The target is a Mov34/MPN/PAD-1 family protein from Paenibacillus sepulcri, possibly a single domain of it.

Target sequence: MLQPGFHLRYNGPNRTRRRIGVDNRDKQQSGNTLSIRFSLAQITREARIQLIESSLSAYPHEACGVLTGSIREPLQGTSDGIVRVNAVHPIRNAAGEPLSTFSFDPHEWVRTMYRIQKNRQSLVGFYHSHPASPPLPSDADLRGLQHGKAASYWIVSLAEQTCPVISAFGVNGISLYPLMLA

Starting design, a 74-residue minibinder: EEIIIKILKSLIRKFIRILKKNGGNPEAREAMIEFFYDVAEYFPFQFSQSSNPEETEEYARQMLKTFLELIRED

A model of the two together, with the target as the first chain:
């Protein structure tokens, strides 16, 4: 039985219903007033290991999944917010071309979000891996970007498997910008 | 994207209709609806790399099936 009152951060019913109902005013206003929320991304040692291990385990396919943790919101009028990751939730890549694309398996996606809600965890980002390319968003990755809804996007490059590289990105409208990883 | 939104609205209506038929506790029903909306917020992200409407509808059906399994397990 779902526990009443449990929420994913930033995912209240009113916001979800408003998005599904489509409101062109919100998109237009966001495009004119979008600002950078975060300057810094942090990840625990344990989550960093999990992120790299899940990415290597899927090689040569793209790995993907969701990240939980916490957000420190920016002070009013600043961009000094922090995204903190403390847990990694891998989801099977069910894409038809898994060497170069990813798609969450729908069963694991739903069950993972249910588990996150029951455990009172907060979604703070998505991740996927690049088995053969740098940890930078591709054109396909940018086409996949949600309009300002995810706090962060993380990419793990396995172009050199003995030296995985993790990059984190914040959202600015329909584009991604790098976060300082500390 | 308009097609993805139409599919999502259809999925939500079907889910709500099934929940109402099952009766049950109104608070539990509303909590499951809220959870479904939370998951649906990221639905366009799932299909941003595909424009095939048939794949999108099948994905939505699989999501609904899993939601219904969760209801029965609780």
């Amino acid at each position: 039985m779902l526990q009443p009152g449990f929420h994913l951060r930033y995912n209240g019913p009113n916001r979800t219903r408003r998005r599904i109902g489509v409101d062109n005013r919100d998109k237009q206003q966001s495009g004119n007033t979008l600002s950078i929320r975060f300057s810094l991304a942090q990840i625990t040692r344990e989550a960093r290991i999990q992120l790299i291990e899940s990415s290597l385990s899927a090689y040569p396919h793209e790995a993907c999944g969701v990240l939980t943790g916490s957000i420190r919101e920016p002070l009013q009028g600043t961009s000094d917010g922090i995204v903190r990751v403390n847990a990694v939730h891998p989801i099977r890549n069910a894409a038809g071309e898994p060497l170069s694309t990813f798609s969450f398996d729908p069963h694991e996606w739903v069950r993972t979000m249910y588990r996150i809600q029951k455990n009172r965890q907060s979604l703070v980002g998505f991740y996927h891996s690049h088995p053969a390319s740098p940890p930078l968003p591709s054109d396909a990755d940018l086409r996949g970007l949600q309009h300002g809804k995810a706090a962060s996007y993380w990419i793990v490059s396995l172009a050199e498997q003995t030296c995985p590289v993790i990059s984190a990105f914040g959202v600015n409208g329909i584009s991604l910008y790098p976060l300082m990883l500390a | 994207e308009e097609i993805i939104i139409k599919i999502l609205k259809s999925l939500i209506r079907k889910f709500i209709r099934i929940l109402k038929k099952n009766g049950g506790n109104p608070e539990a029903r509303e909590a499951m609806i809220e959870f479904f909306y939370d998951v649906a917020e990221y639905f366009p992200f799932q299909f941003s790399q595909s424009s095939n409407p048939e794949e999108t509808e099948e994905y939505a059906r699989q999501m609904l099936k899993t939601f219904l399994e969760l209801i029965r397990e609780d």

The site includes a target helix carrying W109, V110, R111, M113 and Y114, and a neighbouring aromatic patch of F102, F104, F126 and Y153. The binder rests its second and third helices there. All structures and mutation effects here are inferred from computer predictions, not measured. Each mutant is compared with the reference, the best design so far, which is initially the starting design.

What is E30D likely to do to binding? The binder's E30, in helix 2, has no steady contact with the target.

Result: Likely diminish it. D30 finds no partner either, and the binder shifts, bringing its F45 against target G144 and L145. The contacts do not explain the decline.

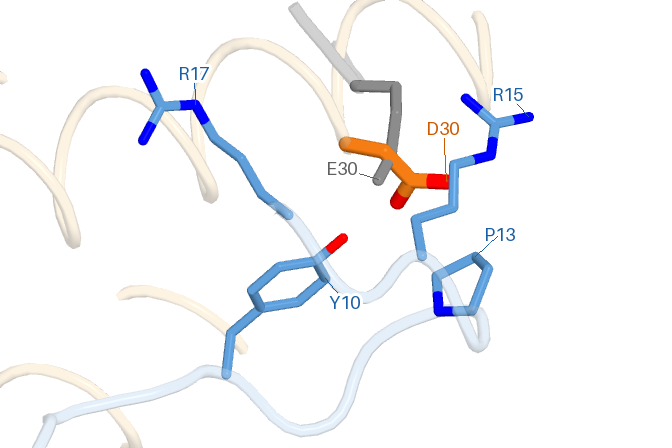
E30D near target Y10, P13, R15 and R17, with the old side chain gray, the new one orange and target residues blue. Only one of the repeated predictions is pictured each time, with dashes for its possible hydrogen bonds; some don't hold up in repeat predictions, and the text doesn't count them.

Is D74V worth synthesizing if the goal is tighter predicted binding? D74, the binder's terminal residue, hydrogen-bonds to target Y114.

Result: Probably not; predicted binding looks unchanged. Valine cannot form that side-chain bond and only grazes Y114 as the pose shifts, so the bond seems dispensable.

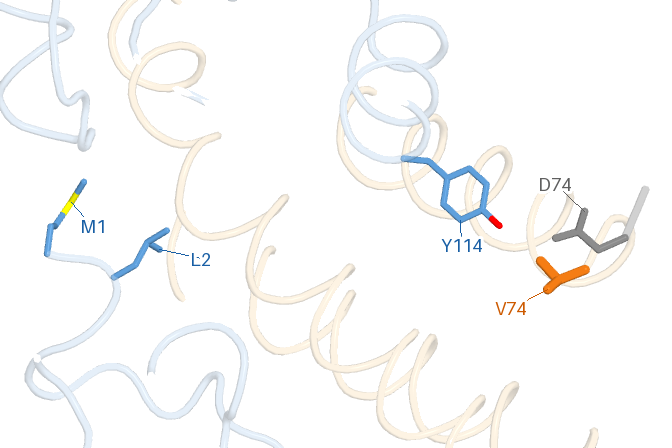
D74V with target M1, L2 and Y114.

Is the interaction likely to be reinforced by M63I? The binder's M63, in helix 3, packs against target V110.

Result: No, likely undermined. Isoleucine touches target W109 as well as V110, but its stiffer, beta-branched shape may suit this helix-to-helix contact less well.

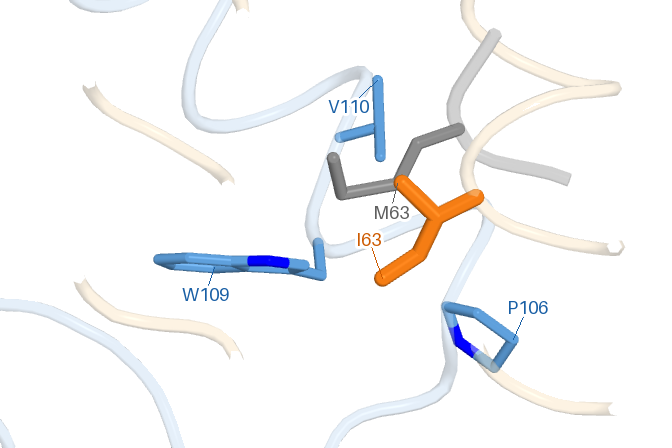
M63I with target P106, W109 and V110.

Is P44I predicted to bind more tightly than the reference? The binder's P44 sits in helix 2 without a stable target contact.

Result: No, less tightly in the model. Isoleucine also stays clear of the target, but the pose moves, and binder V39 and F67 leave target M113 and V110. Proline may help shape this stretch of backbone.

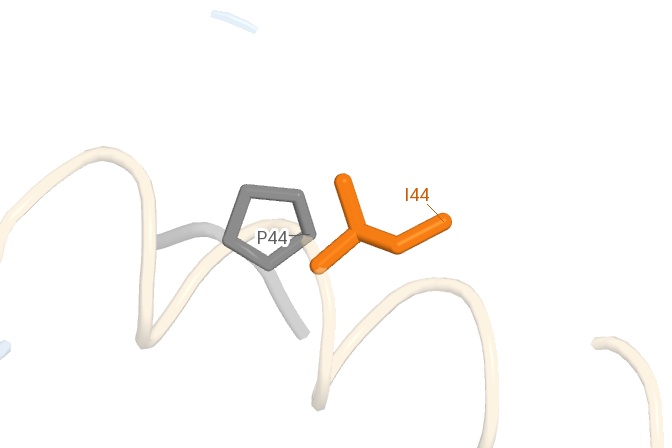
P44I, with the old binder laid onto the new pose and no target residue close enough to draw.

Is A40T a stronger predicted binder than the reference? A40, in the binder's helix 2, makes no lasting target contact.

Result: No, predicted to be equivalent. Threonine makes none either. The salt bridge from binder E41 to target R19 disappears, apparently at little cost.

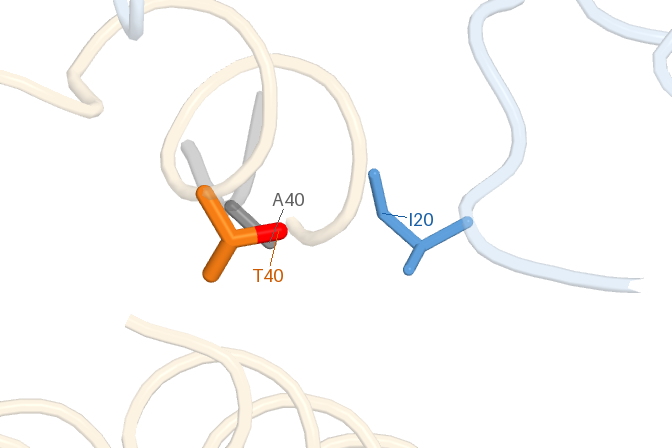
A40T near target I20.

What is E41P likely to do to binding? In the reference, the binder's E41, in helix 2, packs against target R19 and forms that salt bridge.

Result: Likely diminish it. Proline loses R19 and only brushes target H147, and the pose shifts. Since A40T shed the bridge harmlessly, the likelier cause is proline disturbing the helix, as it lacks a backbone hydrogen-bond donor.

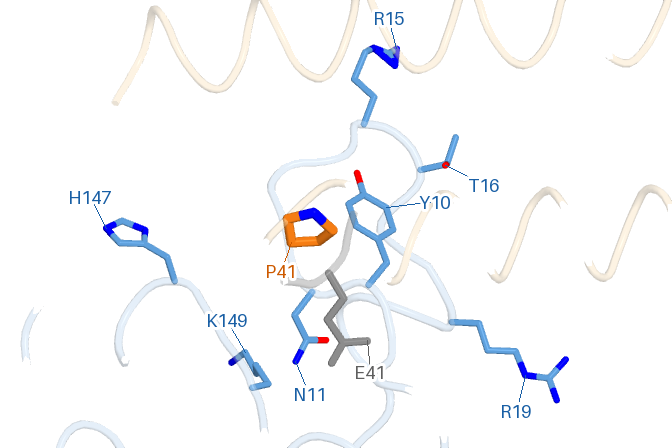
E41P with target residues including R19, H147 and K149.

Is F35L worth synthesizing if the goal is tighter predicted binding? The binder's F35, in helix 2, lies against target M113, Y114 and Q117.

Result: Yes, likely worth it, and this mutant becomes the reference. Leucine keeps M113 and Y114, while the backbone of binder A31 gains a hydrogen bond to Q117. Binder P44 and F45 pick up target L2 and G144, though the R19 bridge goes. The smaller side chain may let the helices settle together better.

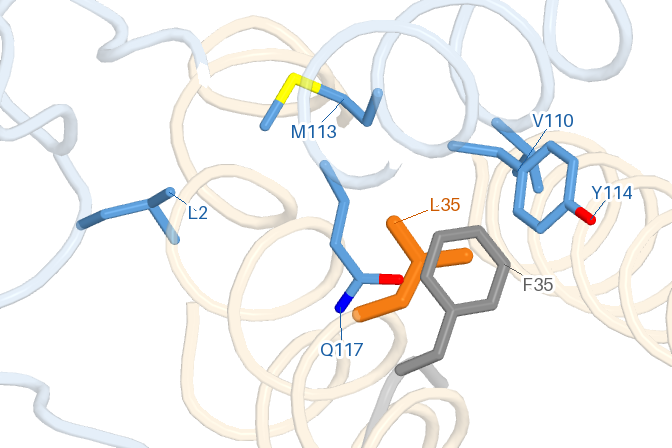
F35L with target residues including M113, Y114 and Q117.

Is the interaction likely to be reinforced by E34Q? The binder's E34, in helix 2, now just skims target Q117.

Result: No, likely left as is. Glutamine skims it too, and a few contacts lapse elsewhere. The charge here seems to matter little.

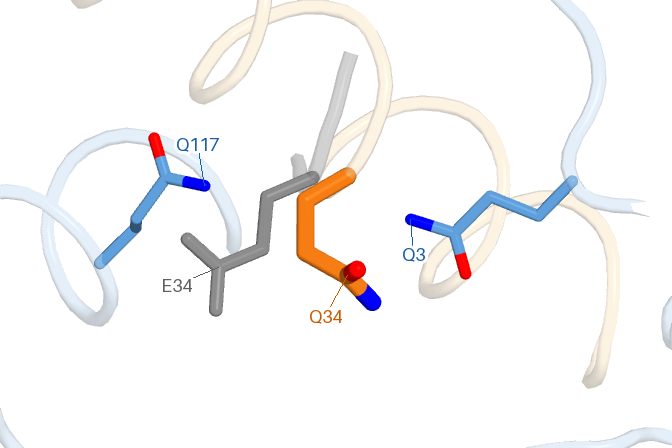
E34Q with target Q3 and Q117.

Is F45Y predicted to bind more tightly than the reference? The binder's F45, in helix 2, nestles against target F126, G144, L145 and Y153.

Result: No, just as tightly in the model. Tyrosine trades L145 for target F102 and keeps the rest. The ring probably does the work, with no evident benefit from the hydroxyl.

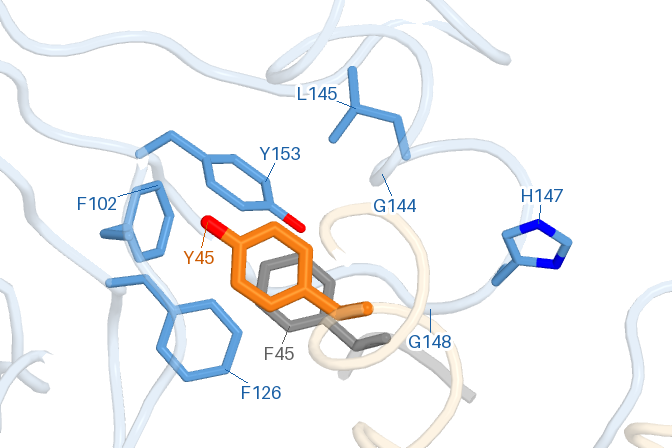
F45Y with target residues including F102, F126, G144, L145 and Y153.

Is M32G a stronger predicted binder than the reference? M32, in the binder's helix 2, lightly touches target Y114.

Result: No, predicted to be far weaker. Glycine loses that touch, the pose shifts, and binder E73 loses its salt bridge to target R111. So light a contact hardly explains the drop; glycine may loosen the helix or remove packing within the binder.

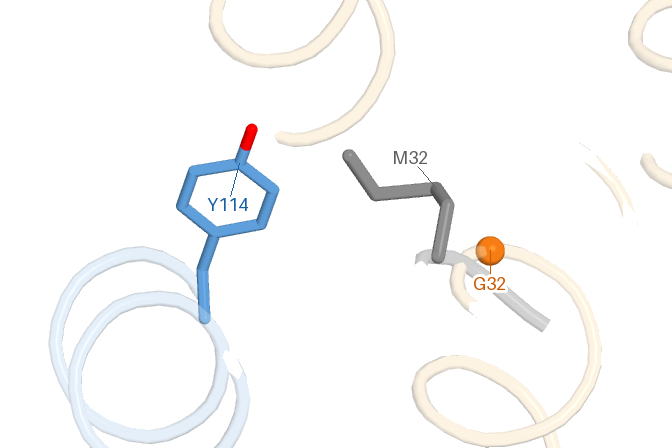
M32G beside target Y114.

What is E30D likely to do to binding now that the reference carries F35L? The binder's E30 still has no steady target partner.

Result: Likely nothing. D30 grazes target R15, the pose shifts, and binder F45 leaves target G144. The earlier penalty does not recur, so this mutation's effect may depend on its background.

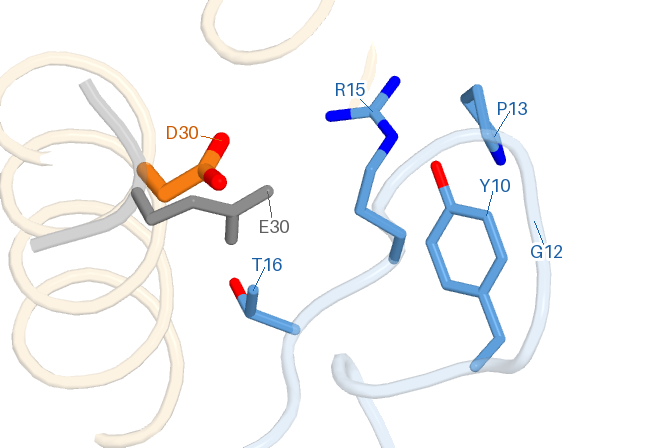
E30D with target residues including Y10, P13 and R15.

Is K20Q worth synthesizing if the goal is tighter predicted binding? The binder's K20, in helix 1, does not engage the target.

Result: Probably not; predicted binding looks unchanged. Glutamine stays clear too. Binder I5 and L8 lose touch with target F6, and binder Y42 loses its hydrogen bond to the target's K149 backbone, without evident cost.

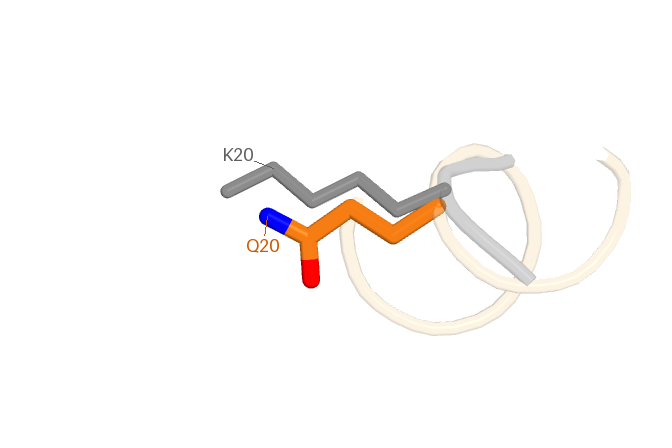
K20Q, with the old binder laid onto the new pose and no target residue close enough to draw.

Is the interaction likely to be reinforced by L70F? The binder's L70, in helix 3, rests on target Y114.

Result: No, likely undermined severely. Phenylalanine reaches target V110 and R111 as well as Y114, but the pose shifts, and the binder loses packing on target F6 and L8. The bulky ring may lever the binder out of position, so extra local contact need not help.

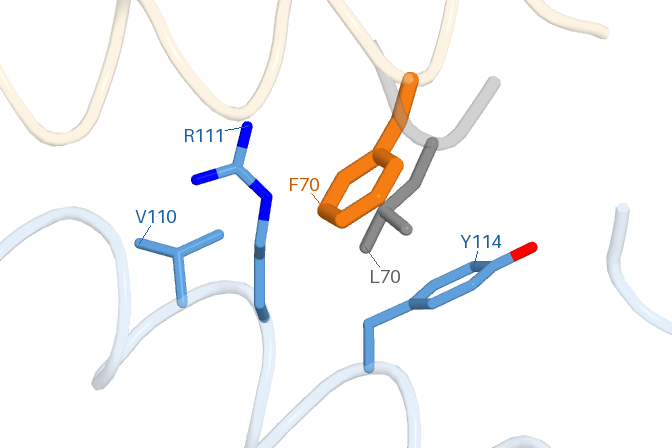
L70F with target V110, R111 and Y114.

Is L35M predicted to bind more tightly than the reference? The binder's L35, in helix 2, packs against target M113 and Y114.

Result: No, less tightly in the model. Methionine keeps both partners, but the binder's A31 bond to target Q117 and E73 bridge to target R111 vanish, despite new hydrogen bonds to target S103 and H107. Compact leucine seems to fit better than either this flexible chain or the original ring.

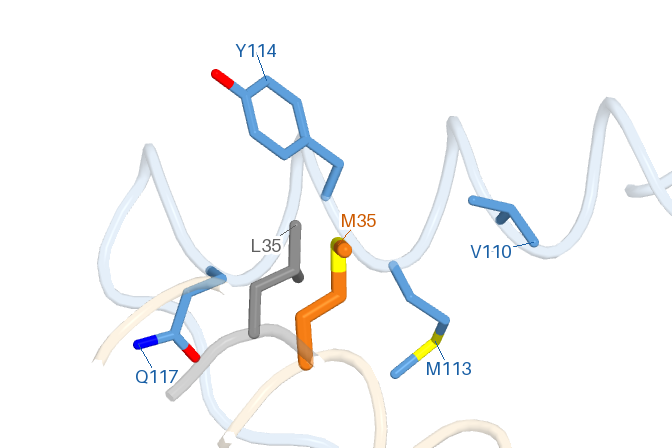
L35M with target V110, M113, Y114 and Q117.

Is I12F a stronger predicted binder than the reference? The binder's I12, in helix 1, only just reaches target L8.

Result: Yes, predicted to be stronger, and the reference now carries both F35L and I12F. Phenylalanine packs against target L8, and binder Y37 gains hydrogen bonds to the backbone of target L8 and Y10. The larger hydrophobic side chain probably fills a gap and steadies this loop.

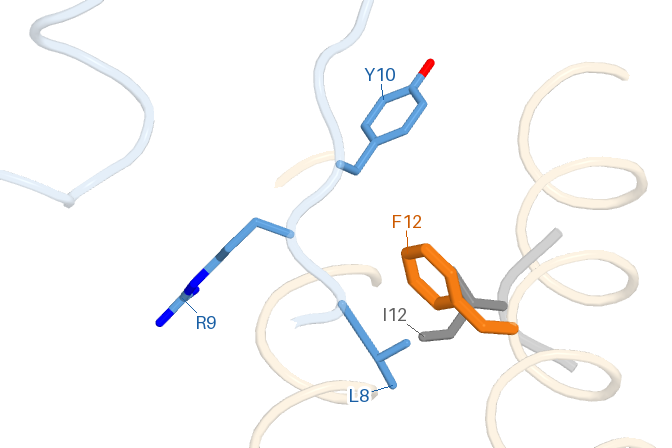
I12F with target L8, R9 and Y10.

What is F47E likely to do to binding? F47, in the binder's helix 2, has no consistent target contact.

Result: Likely diminish it. Glutamate has none either, and binder Y59 loses its packing on target F104. The ring may support the binder's own fold in a way a charged side chain cannot.

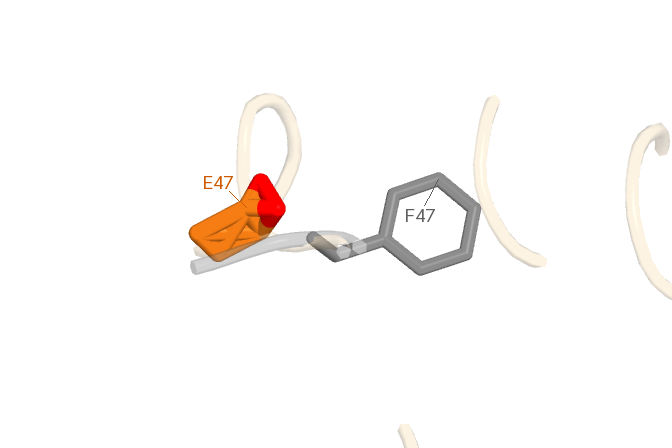
F47E, with no target residue close enough to draw.

Is S48T worth synthesizing if the goal is tighter predicted binding? The binder's S48, in the loop after helix 2, brushes target R143 and G144.

Result: Probably not; predicted binding looks unchanged. Threonine packs against both and hydrogen-bonds to the G144 backbone, but binder Y37 loses its bonds to target L8 and Y10. Gain and loss may cancel.

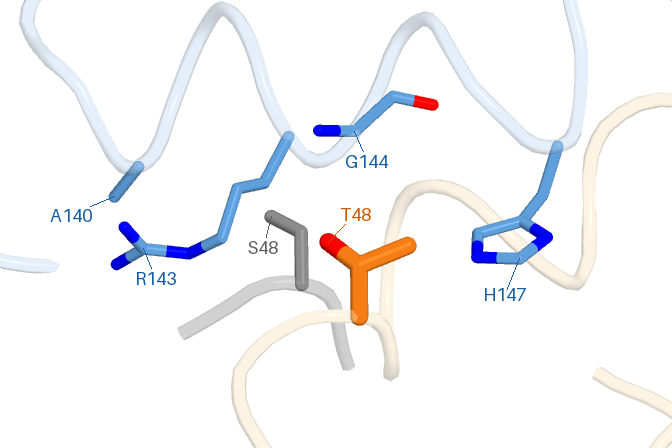
S48T with target A140, R143, G144 and H147.

Is the interaction likely to be reinforced by Y42F? The binder's Y42, in helix 2, packs against target W109, F126 and K149 and hydrogen-bonds to the K149 backbone.

Result: No, likely left as is. Phenylalanine gives up that bond, keeps the packing and adds target A150, while binder Y37 loses its bonds to target L8 and Y10. The ring appears to matter more than the hydroxyl.

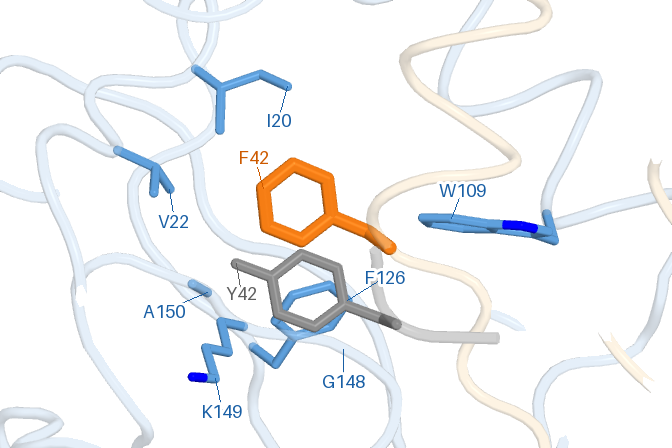
Y42F with target residues including W109, F126, K149 and A150.

The best design overall carries F35L and I12F. It is predicted to bind far better than the starting design, with a confidently modelled interface.

Final sequence: EEIIIKILKSLFRKFIRILKKNGGNPEAREAMIELFYDVAEYFPFQFSQSSNPEETEEYARQMLKTFLELIRED

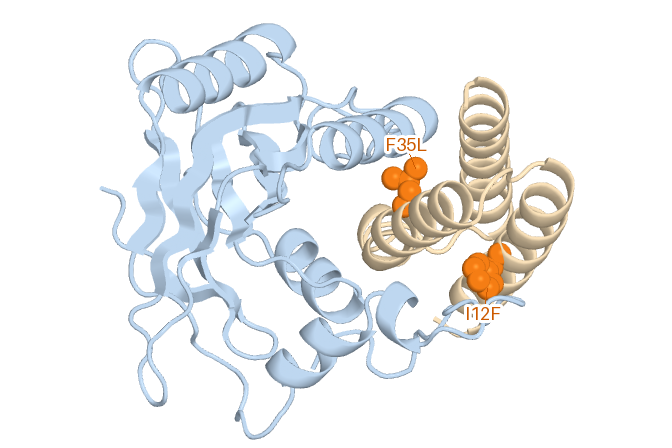
The final complex, with the target pale blue, the binder pale orange and the changed side chains as orange spheres.

The predictions favor a hydrophobic face against the target's W109, V110, M113 and Y114, supplied by binder L35, V39, M63, F67 and L70. Shape matters here: leucine is preferred to phenylalanine at 35 and 70, and methionine to isoleucine at 63. A larger side chain is favored at binder position 12, where phenylalanine meets target L8. Aromatic rings at 42 and 45 cover the patch around target F126, and either phenylalanine or tyrosine serves.

Polar contacts surround this core in the model. Binder Y37 bonds to the backbone of target L8 to Y10, Q46 and Y59 to the backbone of target F104, and T66 to target H107, while binder E69 and E73 pair with target R111. These binder residues were not varied, so their individual worth is unknown.

The predictions disfavor glycine at 32, proline at 41, methionine at 35, and replacing P44 with isoleucine or F47 with glutamate. A residue that hardly touches the target may still be holding the binding surface in shape.